User: The target is a bacterial toxin with this sequence: MTSGQKGKRARTRPMRELRVSGPADRDIVSIAEYTTREFGERQARKCRDDFQACFRSLLDNPHLGRSAEELAPGLRRIRQQAHVVFYLPSDDAVLIVRVLHASMDFERRF

The starting design is an 89-residue minibinder: EDEFKYFFEFLKKLKKLKKKPNKSKKIKKLYKIYRKAFLLFLLGGKIGIPIIVFNDGDNPEENKKNNKKYKKKRPEILKKLKKEIKKNK

Predicted structure:
């Protein structure tokens, strides 16, 4: 005996664009390649799913992360597992600037 | 399917070829196109992000032109990439 489910979500607002910088493009591909090589495709798919969820959250709420003004004007950051996503929000977009391992010296990357 | 593995083997081949001094321009372009196609596949999949725009350089007009090109060719490029990866070579 079961009951149905519910829950279609109505959209009331246009979706922001996810913009990807050249460096961030390379960062993400490198992470996927490294993860596949070192930990296998199952882990790489999980990593992908986690990044997708993270980026979707930023598109819904661009100020979800923390300020990274010390690195560049308007820059924000959000931790995603072993990595930190650096991004610039705007009214109609979120620009992913870099995706760096949390152990890196961020000052030298900006 | 093992799309990650096929994709990275193909990218590795292109990366190796683009290091050759005589052929780097065309291979660099091809490498970039397939890397972006994989990113669109990776992030724009079933439950992924539906709208992705690339900001490769500082020139907004060039970025706009390139993104229009990538969006227009995206389905064909992704289909071609999957076919070539499966074909081993």

How does it sit on the toxin?

Advisor: All structures and binding effects described here are computed predictions, not laboratory measurements. The binder lays two helices against a helical face of the target. From the first, Phe4 rests on target Ala44, Arg45 and Arg48, and Phe8 on target Ala32, Glu33 and Thr36. From the second, Arg35 and Lys36 form salt bridges with target Asp25, while Leu39 meets target Asp25, Ile28 and Val29. Farther along, binder Leu42 touches target Arg48 and Gln52, and binder Leu43 and Ile49 gather around target Phe55.

User: What does L14I do in the binder's first helix?

Advisor: Predicted binding becomes much stronger, making this the best design so far. Leu14 has no consistent partner, whereas Ile14 lies against target Val29. Neighbouring contacts shift too: binder Phe7 gains target Ala44, and binder Leu11 gains target Glu33 and Thr36. Meanwhile, binder Phe8 leaves target Ala32 and Glu33, and binder Glu1 loses a backbone hydrogen bond to target Arg45. The new hydrophobic contact may help the whole helix settle more favorably.

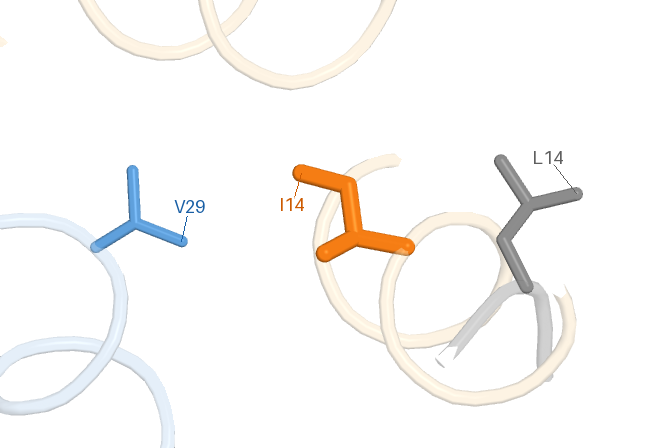
L14I beside target Val29, with the old side chain gray, the new one orange and the target's residues blue. Throughout, dashed lines are the polar contacts of just the one model drawn; the text goes by what most predictions agree on, which may be fewer bonds.

User: With Ile14 carried forward, what about E1D?

Advisor: Predicted binding is about the same, so the substitution is not kept. At the binder's tip, Glu1 has no lasting contact, while Asp1 forms a salt bridge with target Arg45. Binder Leu43 also picks up target Phe51. A charge pair at an exposed chain end probably adds little because water competes for both partners.

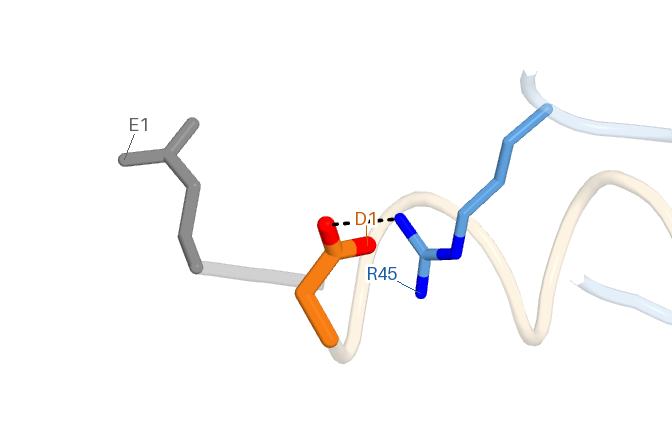
E1D with target Arg45.

User: What happens with L39R and L43V in the second helix?

Advisor: The pair makes predicted binding much weaker and is dropped. Leu39 had covered target Asp25, Ile28 and Val29, and Leu43 target Phe55, but now the binder cannot be placed reliably. Arginine may bury a charge among hydrophobic groups, and valine may be too short, though their effects cannot be separated.

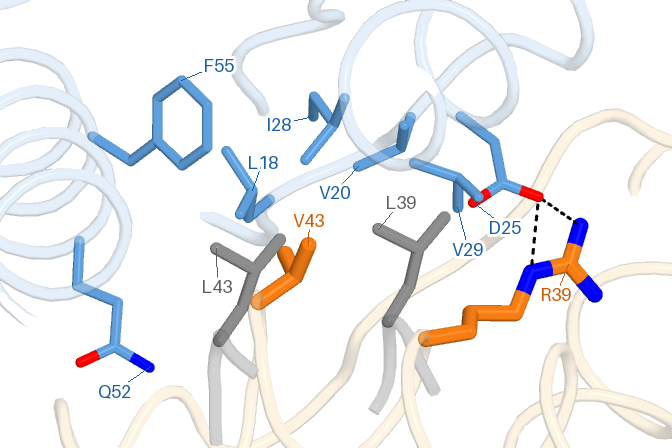
L39R and L43V with target Asp25, Ile28, Val29 and Phe55.

User: And F4N together with F54D?

Advisor: Predicted binding is far weaker, and neither is kept. In the best design so far, Phe4 touches target Glu41, Ala44, Arg45 and Arg48, while Phe54, on the binder's strand, lies against target Val20. The variant has no dependable docking arrangement. Both substitutions trade a broad ring for a small polar group, plausibly removing useful hydrophobic surface.

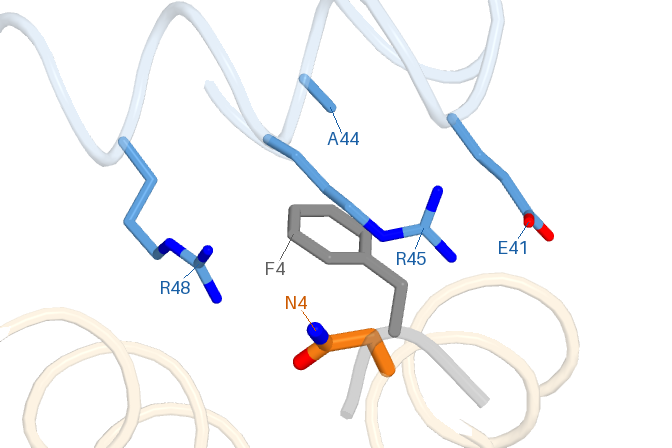
F4N with target Glu41, Ala44, Arg45 and Arg48.

User: How does E1D fare alongside L39I?

Advisor: This step gives stronger predicted binding, and both substitutions join Ile14 in the best design so far. Asp1 makes the salt bridge to target Arg45 that Glu1 lacks, and binder Leu43 gains target Phe51. Both contacts also appear with E1D alone, without benefit, which points to L39I or the combination. Ile39 touches the same target residues as leucine, Asp25, Ile28 and Val29, so the contacts do not explain the gain. Its branching may simply fit more snugly.

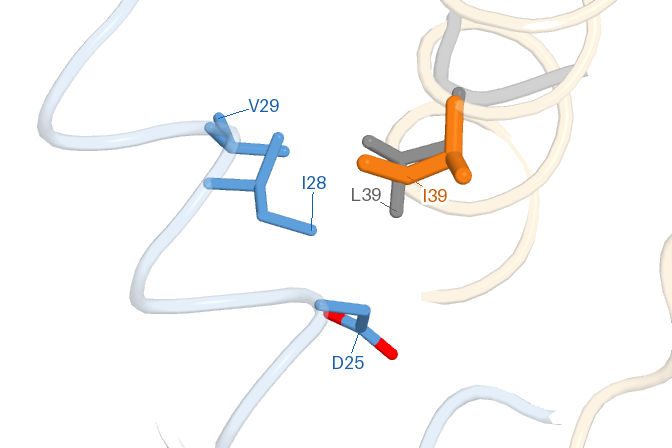
L39I with target Asp25, Ile28 and Val29.

User: What does E3Q do to that design?

Advisor: It weakens predicted binding, so Glu3 stays. This first-helix glutamate forms a salt bridge with target Arg48, whereas Gln3 finds no regular partner. Glutamine is similar in size but neutral, suggesting that the charge matters. A new contact between binder Phe8 and target Glu41 does not compensate.

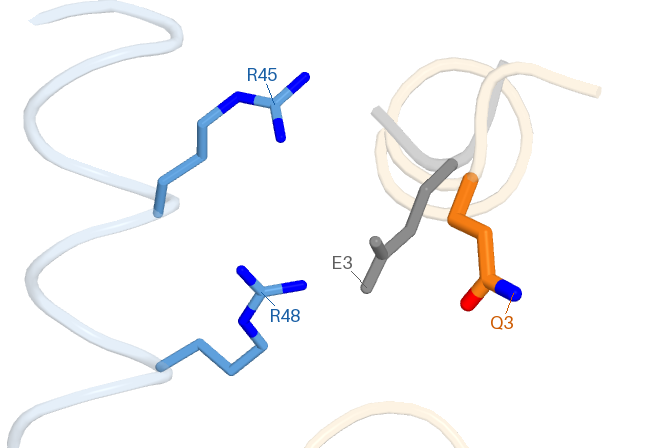
E3Q with target Arg45 and Arg48.

User: What if F41L and L42F swap neighbouring side chains in the second helix?

Advisor: Binding is predicted to be weaker, and the swap is discarded. Binder position 41 has no settled contact either way. Leu42 rests on target Arg48, while Phe42 also reaches target Ile28, Ala32, Cys47 and Phe51, keeping the backbone hydrogen bond to target Gln52. However, binder Leu43 loses target Phe51, and binder Lys36 loses its packing against target Asp25. The ring may displace its neighbours, or Phe41 may support the binder's fold. Touching more of the target does not ensure a better fit.

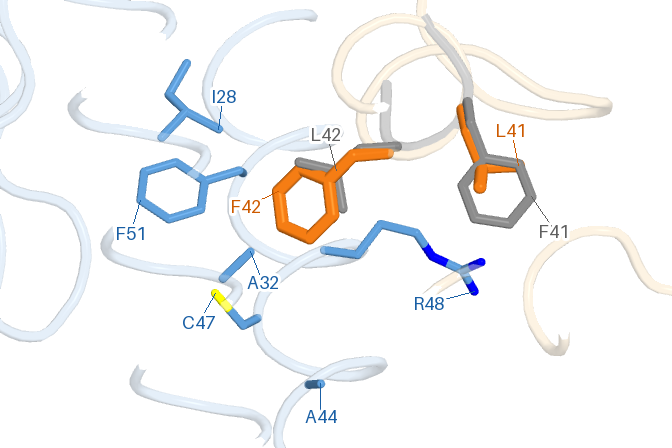
L42F and F41L with target Ile28, Ala32, Cys47, Arg48 and Phe51.

User: What about L43H by itself?

Advisor: Much weaker binding is predicted, so Leu43 remains. Leucine sits against target Phe51 and Phe55, and with histidine the binder's placement becomes uncertain. These aromatic rings probably suit a nonpolar partner better than one whose nitrogens need hydrogen bonds.

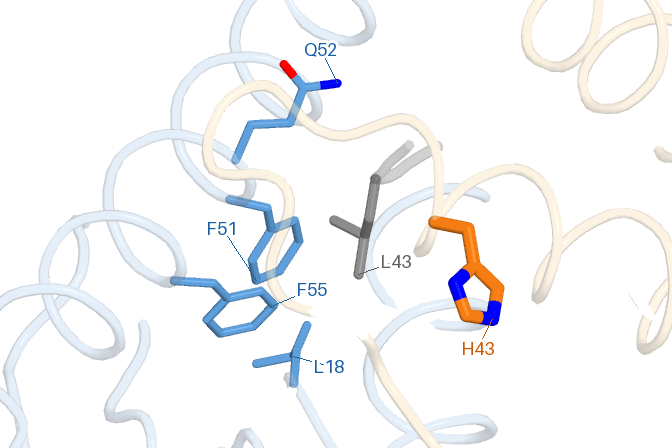
L43H overlaid on the earlier design's pose, with target Phe51 and Phe55.

User: How do F4M and V53I turn out?

Advisor: Together they leave predicted binding far weaker, and neither is adopted. Phe4 now touches target Glu41 and Ala44, whereas Met4 meets target Ala44, Arg45 and Arg48. On the binder's strand, Val53 makes backbone hydrogen bonds with target Leu18 and Val20, but Ile53 only grazes target Val20 and Asp25. Binder Phe7 and Ile14 also lose contacts. Disturbed strand pairing is a plausible cause, although a shifted first helix could contribute.

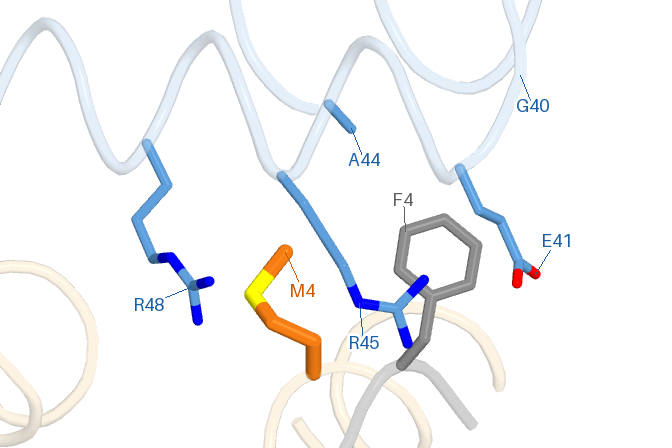
F4M with target Glu41, Ala44, Arg45 and Arg48.

User: What is the effect of I39E?

Advisor: Predicted binding turns much weaker, so Ile39 is retained. Its contacts with target Asp25, Ile28 and Val29 give way to a complex too uncertain to interpret. Glutamate would put a negative charge beside an aspartate and against hydrophobic side chains, both likely unfavorable.

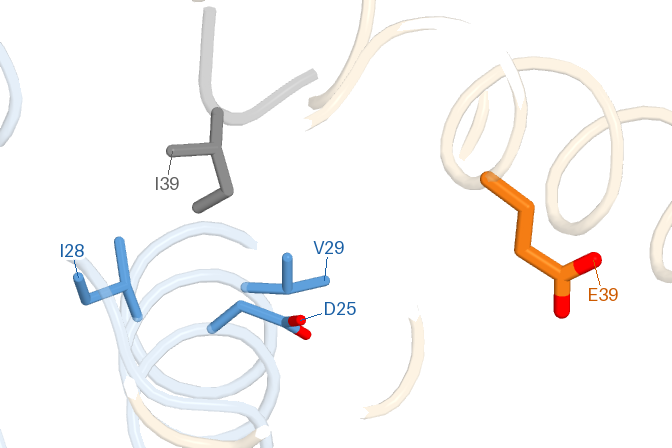
I39E overlaid on the earlier design's pose, with target Asp25, Ile28 and Val29.

User: And K36A, a turn earlier on that helix?

Advisor: The design is predicted to bind much more weakly and is set aside. Lys36 lies against target Asp25 and forms a salt bridge with it, while alanine does neither. Binder Phe7, Leu11 and Ile14 also lose target Ala44, Thr36 and Val29, respectively. This suggests that the charge pair helps position the binder as a whole.

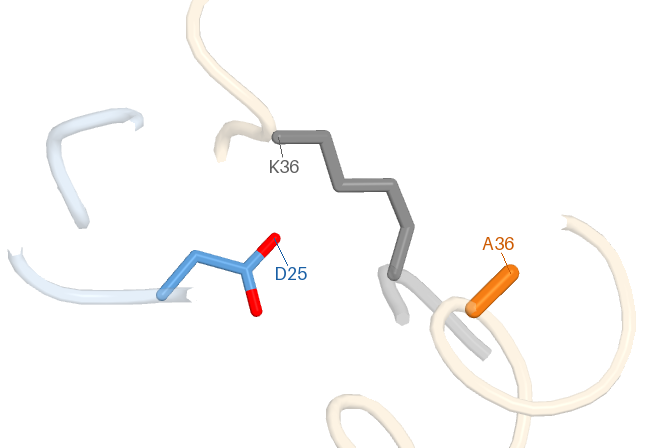
K36A with target Asp25.

User: What comes of D1T?

Advisor: Predicted binding is essentially unchanged, and Asp1 stays. Thr1 gives up the salt bridge to target Arg45 without replacing it. As with E1D alone, this terminal interaction appears to count for little.

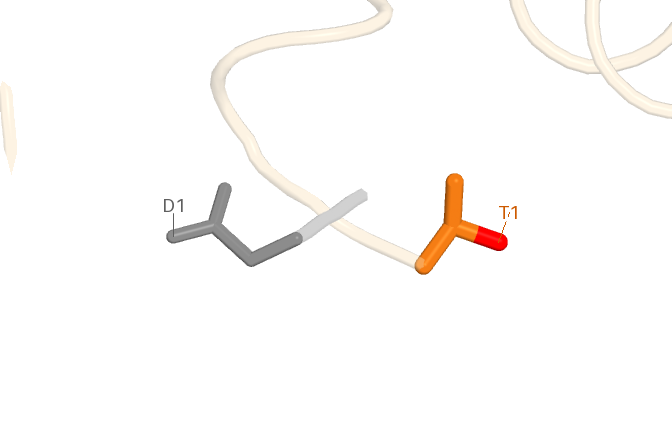
D1T, with no target residue near enough to be drawn.

User: How about L42P?

Advisor: That makes predicted binding far weaker, and it is not carried forward. Leu42 leans on target Arg48 and has a backbone hydrogen bond to target Gln52, but the proline variant has no trustworthy position on the toxin. Proline lacks the backbone hydrogen that helices rely on, so it may distort this part of the second helix.

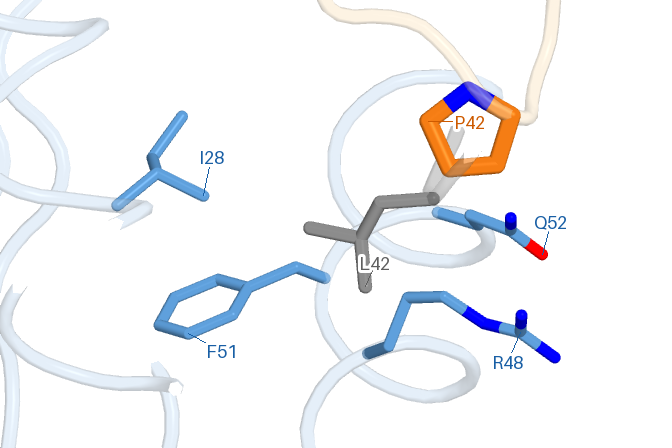
L42P with target Ile28, Arg48, Phe51 and Gln52.

User: What do K13I and Y70I do, in the first and third helices?

Advisor: Predicted binding is much weaker with this pair, so both are dropped. Neither Lys13 nor Tyr70 consistently touches the target, yet the variant cannot be docked with confidence. The contacts offer no explanation. An effect on the binder's own fold is possible.

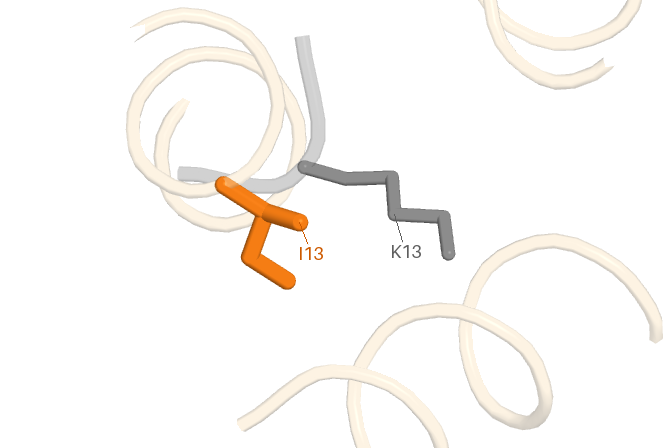
K13I overlaid on the earlier design's pose, with no target residue near enough to be drawn.

User: Suppose F4N is combined with R35K?

Advisor: The result is weaker predicted binding, and the best design so far stands. Asn4 touches target Arg45 in place of Glu41 and Ala44. Lys35 keeps target Val29 but loses arginine's salt bridge to target Asp25, along with its contact with the like-charged target Arg26. New interactions, including a salt bridge from binder Lys18 to target Glu33, accompany lost packing at binder Leu11 and Ile39. The missing ring, the missing bridge or both could be responsible.

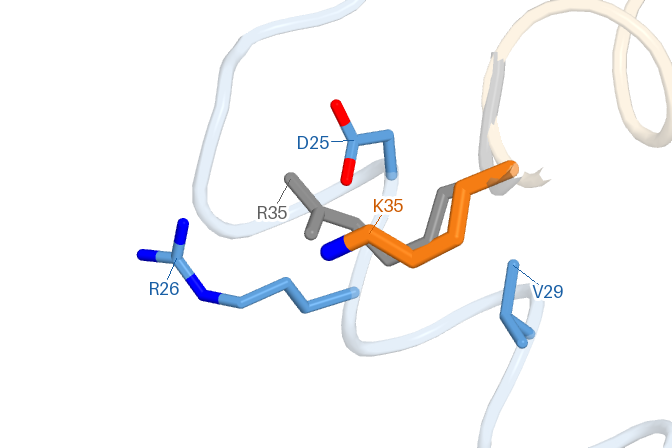
R35K with target Asp25, Arg26 and Val29.

User: What about K36N with I52D?

Advisor: Far weaker binding is predicted, and neither substitution survives. Lys36 had paired with target Asp25, while Ile52, on the binder's strand, only brushed target Leu18 and Val20. No reliable complex emerges for the variant. Losing the positive charge fits the K36A result, though aspartate could also unsettle the strand.

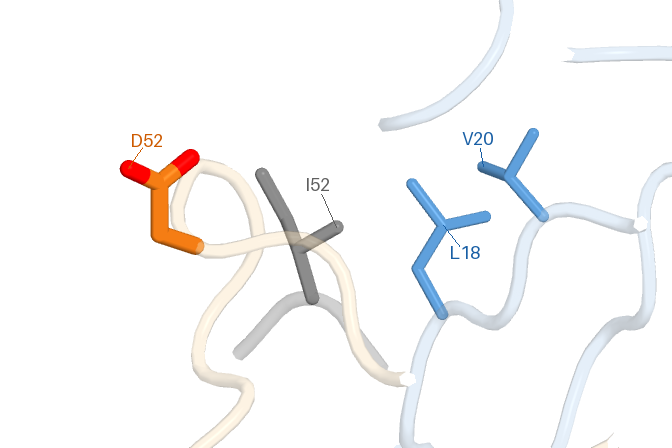
I52D with target Leu18 and Val20.

User: And K36R with N55E?

Advisor: Predicted binding holds about level, so the best design so far is unchanged. Arg36 preserves the salt bridge to target Asp25. On the strand, Glu55 keeps asparagine's backbone hydrogen bond with target Val20 and its contact with target Leu95, and adds target Ser21. The first helix's phenylalanines gain contacts, while binder Ile14 loses target Val29. Conserving the charge and the backbone pairing may be why the pair is tolerated.

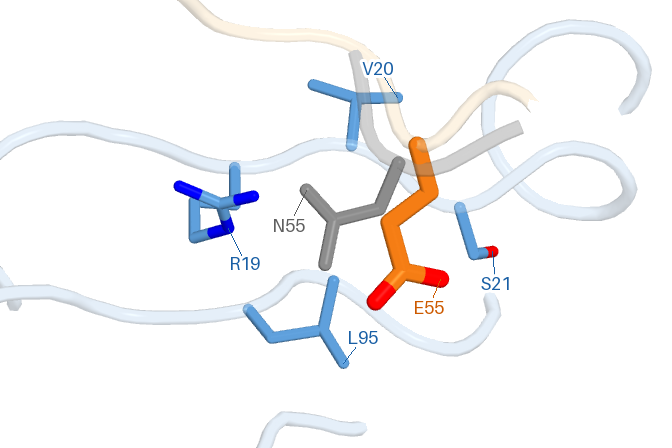
N55E with target Val20, Ser21 and Leu95.

User: What does I39F do?

Advisor: It leaves predicted binding much weaker and is not kept. Ile39 fits against target Asp25, Ile28 and Val29, whereas the phenylalanine variant has no well-defined placement. Both side chains are hydrophobic, so the ring's size or shape is the likely problem.

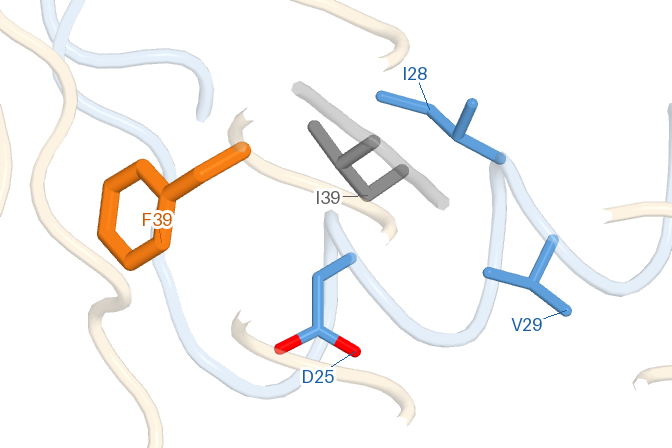
I39F overlaid on the earlier design's pose, with target Asp25, Ile28 and Val29.

User: Which design is best overall?

Advisor: The one carrying E1D, L14I and L39I, which has a confidently modelled interface and much stronger predicted binding than the start.

Its sequence is: DDEFKYFFEFLKKIKKLKKKPNKSKKIKKLYKIYRKAFILFLLGGKIGIPIIVFNDGDNPEENKKNNKKYKKKRPEILKKLKKEIKKNK

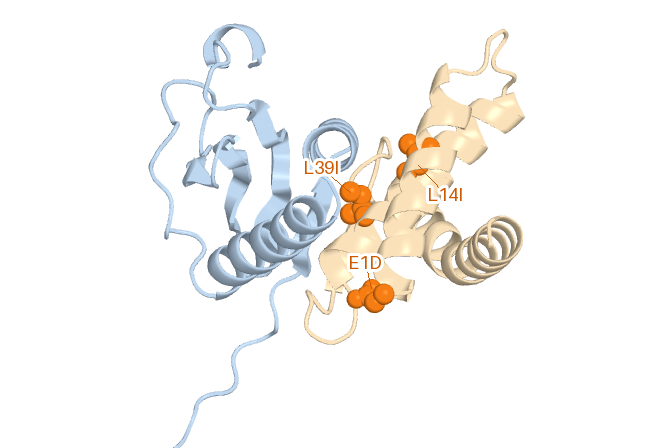
The final complex, with the target pale blue, the binder pale orange and the side chains from E1D, L14I and L39I as orange spheres.

User: What does this target want from a binder?

Advisor: The predictions favor well-fitted aliphatic side chains at the centre: binder Ile14 and Ile39 around target Val29, binder Leu42 beside target Arg48, and binder Leu43 against target Phe51 and Phe55. They also favor a positive charge at binder position 36 facing target Asp25, probably supported by binder Arg35, and a negative charge at binder position 3 facing target Arg48. Binder position 1 is tolerant.

Binder Phe4 and the strand pairing with target Leu18 and Val20 look worth preserving, though that evidence comes from combined substitutions. On the binder, the predictions argue against charged or aromatic side chains at position 39, histidine at 43, proline at 42, and removing the charge at 3 or 36.